User: What surface does this binder cover? The target is 2-amino-4-hydroxy-6-hydroxymethyldihydropteridine pyrophosphokinase from Pseudomonadota, and the binder is a 69-residue minibinder.

Target: MDVVGVLESVPFPVSAFVGLGANLGDPVCAVRHAVAELARIAVTRVERVSSLYRTTPVDAAGPDFINAVAEVRTALPALDLLAALHEIEHRSHRVRTYRNAPRTLDLDLLLYADTALALPGLVVPHPRMWERAFVLIPLAEIAPEKVSNSLMEAVASQAVCRVGSAESVSTPEAG

Starting binder: SEREILEEIMQILLEELRKLRKEAREVDEEIEAAGEGAEELERRYEELDERAYNVAEAMNATWEKIEAL

Here is the predicted structure of the unmutated complex.
């Protein structure tokens, strides 16, 4: 793997994994819509999408999260894919009833090909993914080779339950 | 080669997409700062977003040609 120049060139199609999460409003709808938006990213296809999972915040009084993981195949460089994810988040909460409204959707770039990058604003593999059941369980559903048994055991005490399908659709419902 | 030409076109389109998204983000920051009465900025944001969408579609078409080689 040639790491020099990979950040600024357009790579040929690579696999990348995106974590999706929401906990406000209608989080199931938000995650499903975000999956549909992934398919609209330039030169990017959605390959696999996990089920939806519900997690209870450990120390917070907030609502449960709905989480999923998607695998995309993309010809975008990593920074451009990250920028596209940020645009999906931004469009998701553009309804401005007041300033500083809480975000309802989080998209994280978890993995990009087999590379390790540590740049301002971009760290892959995502540094906190390896300790989070709400990432590892959906990831293991679609890419079990990415998650060892020891990693799964380390997060086994975190409450995460499968609650439905995050089916990728060609026509978004909130279009 | 045809592949090299298509890859160069892809780079040009990617640079344009980056520029449009940067401009759209800057306009949206102005909308947030304004709070109310930002109708002209909203129209500008929508124009930039539409242009970015068209660039993305051109990238998709170019990529399809690369894959067909």

Model: Its two helices cover a charged helical face of the target, including D80, E87, H90 and R94, and a neighbouring, largely nonpolar patch of loops around P13, A42, V43 and P77. Every structure and outcome here is a prediction, with no binding measurements behind it.

User: Each trial edits the best binder so far, the reference. What happens with I31V and E46Q?

Model: I31, in the first helix, grazes target R94, while E46, in the second, has no lasting contact. The pair is predicted to improve binding and becomes the reference. V31 loses that touch and Q46 picks one up, changes too faint to explain the gain.

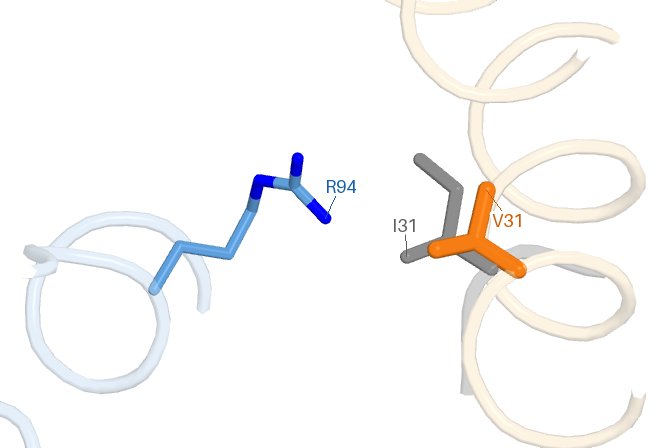
I31V near target R94, with the old side chain gray, the new one orange and target residues blue. These views use one predicted model apiece and draw its polar contacts as dashes; the description keeps to bonds found in a majority of the models.

User: What about M10L with A56K?

Model: M10 rests on target V43, and A56 on target A42. This is a better predicted binder, so both edits carry forward. L10 only brushes V43. K56 still lies against A42 and adds a salt bridge to target E87, despite the like charge of target R91 nearby. Binder R21 also bridges to E87. Pairing with that acid plausibly helps, though neither edit is tested alone.

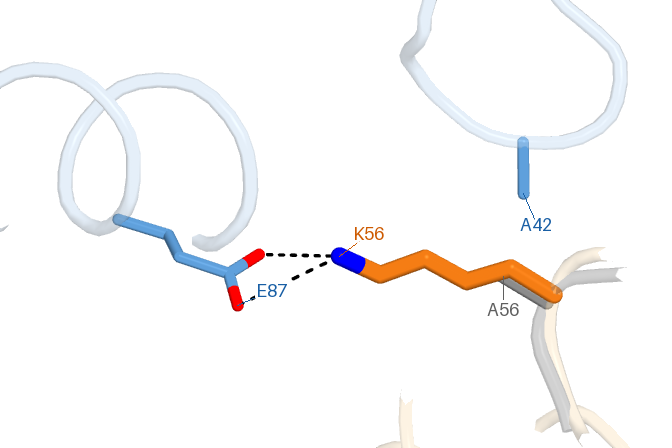
A56K with target A42 and E87.

User: And D49N with M59H?

Model: D49 forms a salt bridge with target R91, close to the like-charged target E87, and M59 lies against target A42. The variant is a far poorer predicted binder and is dropped. It has no reliable placement on the target, so its contacts are unknown. Neutralising the acid or putting a polar ring on a nonpolar spot could each be costly.

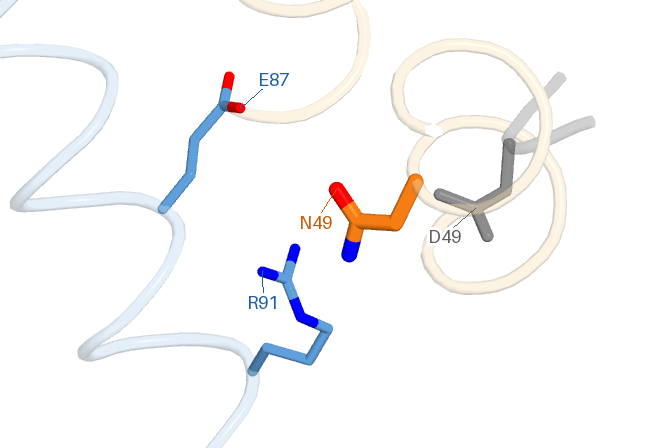
D49N with target E87 and R91.

User: How do V31I and N60E fare?

Model: V31 skims target R94, and N60 hydrogen-bonds to the backbone of target V43. These edits are predicted to impair binding severely, so the reference stays. I31 skims R94 too. E60 keeps a backbone bond, presses against V43 and adds a salt bridge to target R45. Those contacts don't explain the loss, although holding a charge against a nonpolar patch may carry a cost.

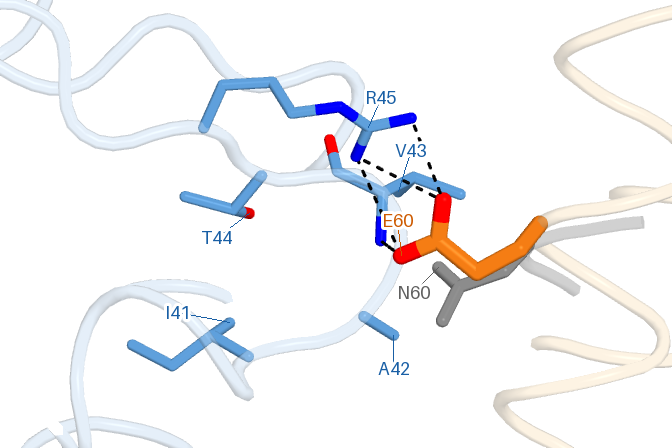
N60E beside target residues I41 to R45.

User: What do R3V and Y45K do?

Model: R3 brushes target P11 and F12, while Y45 lies against target R94. The result is a much poorer predicted binder, and it is set aside. Neither new residue holds a contact. Binder R21 gains packing on target E87, but binder D28 loses its salt bridge and packing with R94, and binder R25 leaves target H90. The tyrosine ring may support the arginine in a way that a positive lysine cannot.

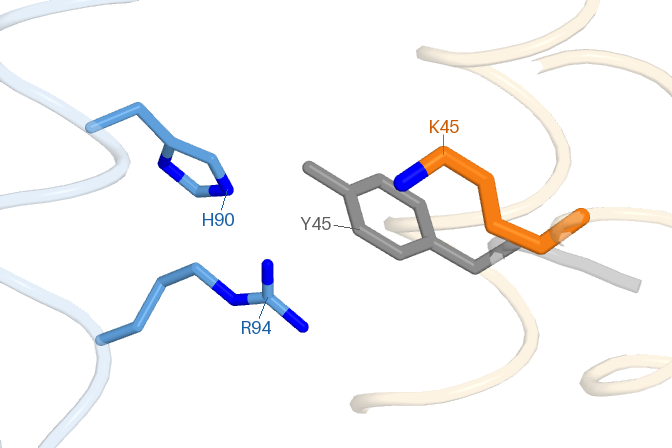
Y45K with target H90 and R94.

User: Suppose the edits are Q46H and K56L?

Model: Q46 lightly touches target R94, and K56 lies on target A42 while pairing with target E87. Binding is predicted to be greatly impaired, and neither edit is kept. H46 makes the same light touch. L56 preserves the A42 contact but cannot form a salt bridge, and binder R21 loses its bridge to E87 as well. This suggests that nonpolar bulk at 56 does not replace the charge.

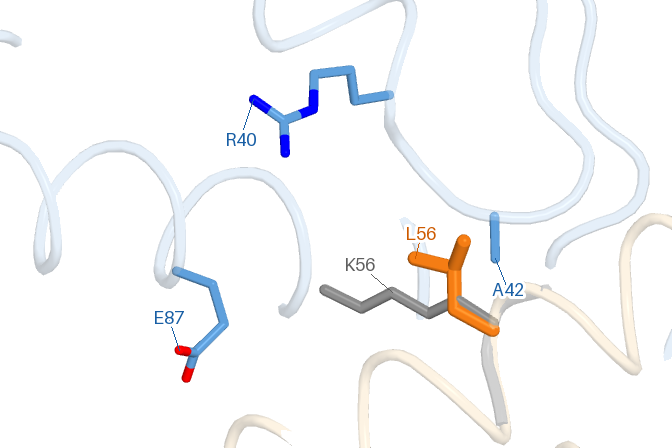
K56L with target R40, A42 and E87.

User: What comes of Y45D with N60M?

Model: Y45 supplies its ring to target R94, and N60 its hydrogen bond to the target V43 backbone. Together the edits give a far poorer predicted binder, leaving the reference unchanged. D45 bridges to R94, but binder E42 loses its own bridge there, and binder R25 comes off target H90. M60 sits against V43 without the hydrogen bond. The acid may merely displace an existing partner, while methionine lacks the amide that bonded to the backbone.

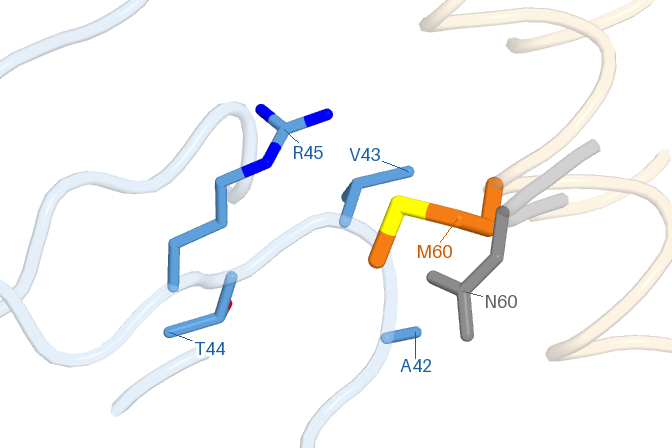
N60M with target A42, V43, T44 and R45.

User: How about L10W and W63K?

Model: L10 just reaches target V43, whereas W63 spreads over target P13, V43 and A75. The pair is predicted to impair binding heavily and is discarded. No dependable bound structure emerges. Lysine is probably a poor substitute for a broad ring on this nonpolar patch, and tryptophan at 10 might also crowd it.

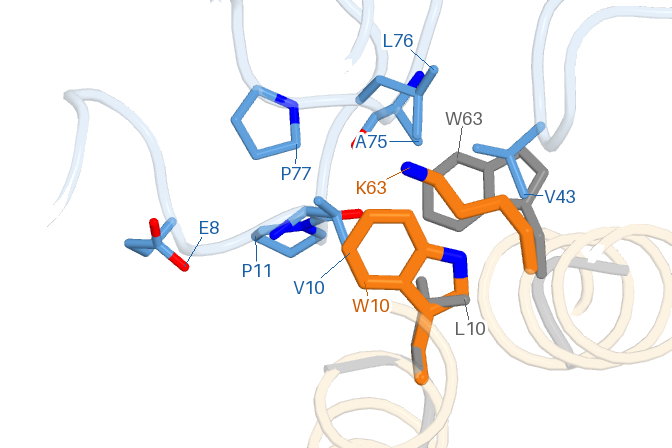
W63K and L10W laid onto the earlier design's pose, with target residues including V10, P11, V43 and A75.

User: What is the effect of Q11K and V31Q?

Model: Both old residues are peripheral, with Q11 grazing target E8 and V31 grazing target R94. This is a poorer predicted binder, so the reference holds. K11 makes no lasting contact despite the nearby acid, and Q31 still grazes R94. Binder R25 stops packing against target H90, and binder D28 against R94, so the cost may be indirect.

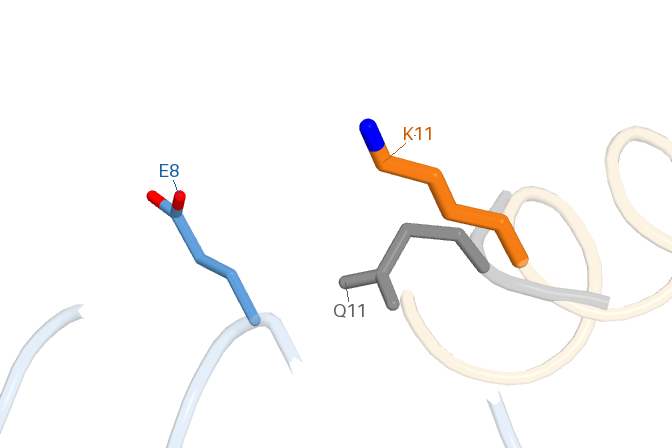
Q11K near target E8.

User: And R21H together with E42A?

Model: R21 lies across target A83 and A84 and bridges to target E87, while E42 bridges to target R94. A large impairment of binding is predicted, and the edits are dropped. H21 hardly reaches E87, A42 of the binder holds no contact, and binder K56 loses its E87 bridge too. Three lost charge pairs are a likely cause, though the blame cannot be divided between the edits.

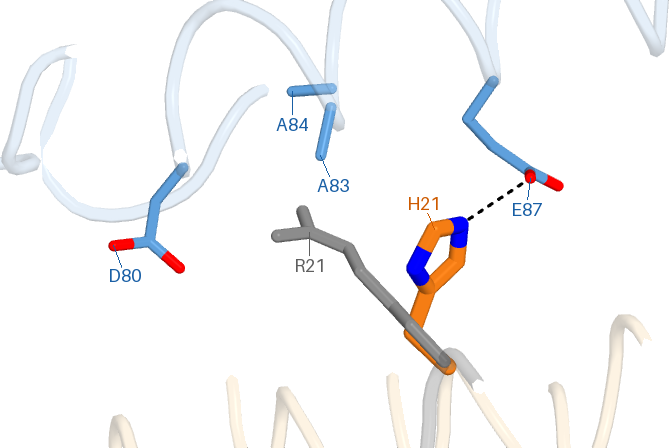
R21H with target D80, A83, A84 and E87.

User: Where do E42N and K56G lead?

Model: E42 pairs with target R94, and K56 pairs with target E87 while resting on target A42. They yield a poorer predicted binder, which is not kept. N42 retains a hydrogen bond to R94, G56 scarcely touches A42, and binder R21 gains packing on E87. Both edits give up a salt bridge, and glycine tends to destabilise helices, so either could contribute.

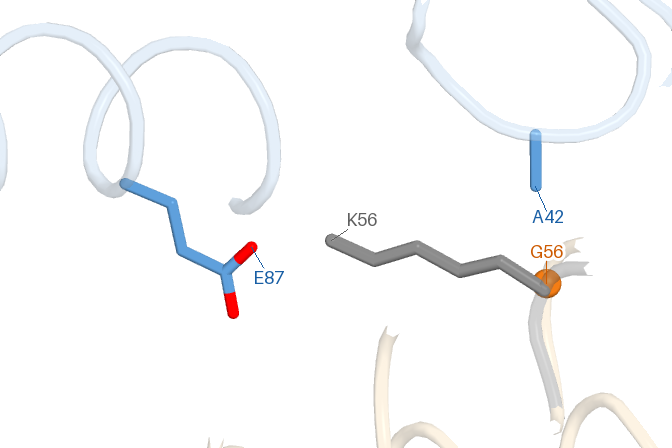
K56G with target A42 and E87.

User: What about D49Y and N60M?

Model: D49 is the partner of target R91, and N60 bonds to the backbone of target V43. The variant is a much poorer predicted binder and is left behind. Its position on the target is too uncertain to assign contacts. Both replacements of D49 remove its charge and end this way, hinting that the acid matters, but each has a companion edit, and N60M also features in an earlier large loss.

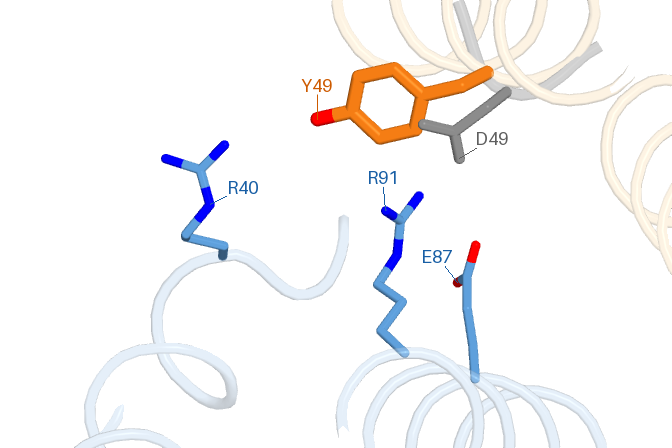
D49Y laid onto the earlier design's pose, with target R40, E87 and R91.

User: How does E7F combine with Y45D?

Model: E7 has no stable target contact, and Y45 lies along target R94. The combination is predicted to impair binding, so the reference remains. Binder F7 brushes target L7. D45 again bridges to R94, and binder D49 is no longer close to target E87. Even with those seemingly helpful changes the design loses ground, which fits a preference for the ring at 45.

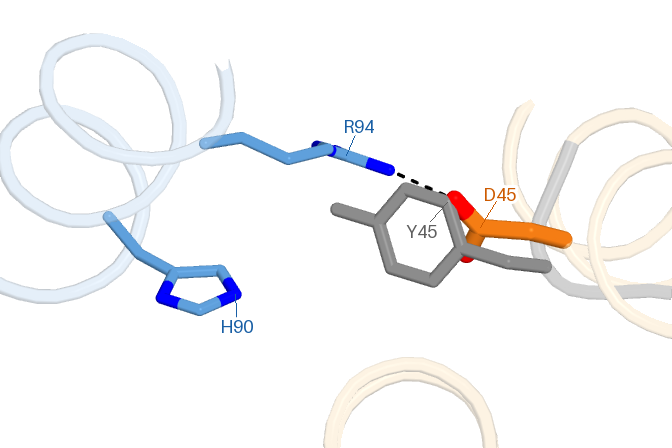
Y45D with target H90 and R94.

User: What happens with L14A and E67N?

Model: L14 nestles against target P77 and D80, while E67 has no persistent contact in this reference. The outcome is a poorer predicted binder, and it is not carried forward. Neither new residue holds a contact. Alanine is probably too short to fill the space that leucine occupies.

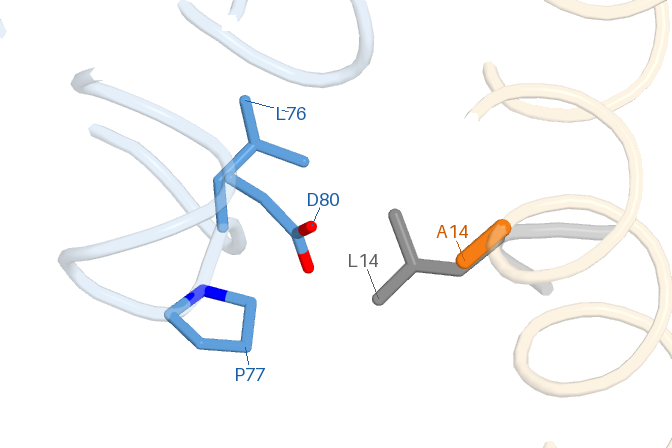
L14A with target L76, P77 and D80.

User: And E7V with R25Y?

Model: E7 makes no regular contact, and R25 lies against target H90. These edits are predicted to improve binding and give a new reference. V7 lightly touches target S9. Y25 keeps the H90 contact and adds a hydrogen bond to the backbone of target E87. A ring against histidine, anchored by a hydroxyl, may suit this spot, though the share owed to V7 is unknown.

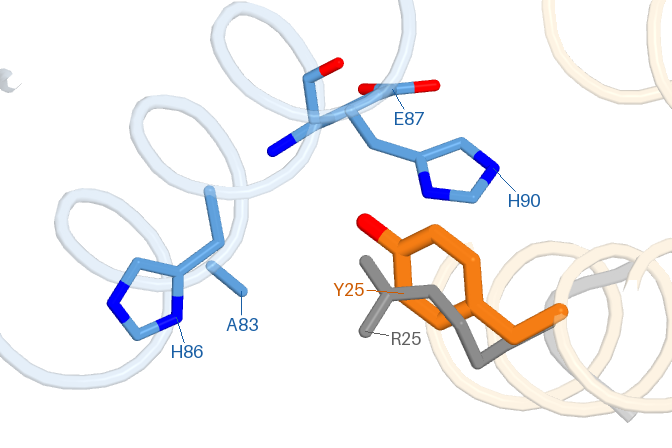
R25Y with target A83, H86, E87 and H90.

User: Which design is best overall?

Model: That one, carrying E7V, M10L, R25Y, I31V, E46Q and A56K. It is a far better predicted binder than the start, with a confidently modelled interface.

Final binder: SEREILVEILQILLEELRKLRKEAYEVDEEVEAAGEGAEELERRYQELDERAYNVKEAMNATWEKIEAL

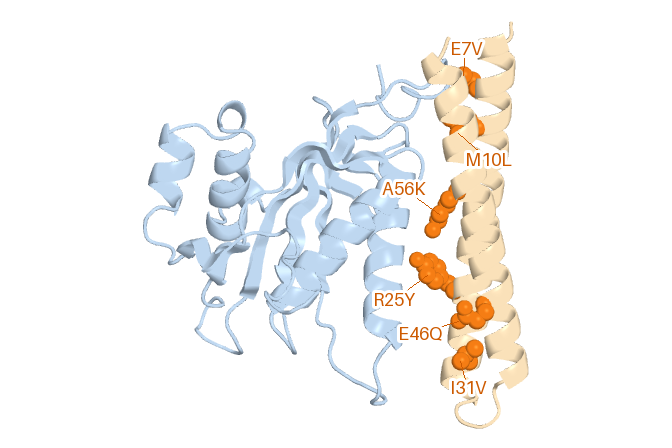
The final complex, with the target pale blue, the binder pale orange and side chains that differ from the start as orange spheres.

User: So what does this target want from a binder?

Model: On the charged face, the predictions favor long positive side chains at binder 21 and 56 for target E87, an acid at 49 for target R91, and acids at 28 and 42 for target R94. They also favor tyrosines at 45 and 25, against target R94 and H90. Binder R18, E32 and E67 add salt bridges to target D80, R96 and R45 in the final model, though the trials don't establish their value.

On the loops, they favor binder L14 against target P77, M59 against target A42, the broad W63 ring over target P13, V43 and A75, and a neutral N60 amide bonded to the V43 backbone.

Because edits come in pairs, each preference is an inference. The predictions argue against removing established charge pairs, shrinking L14, or putting charged side chains at 45, 60 or 63, even where a new salt bridge forms.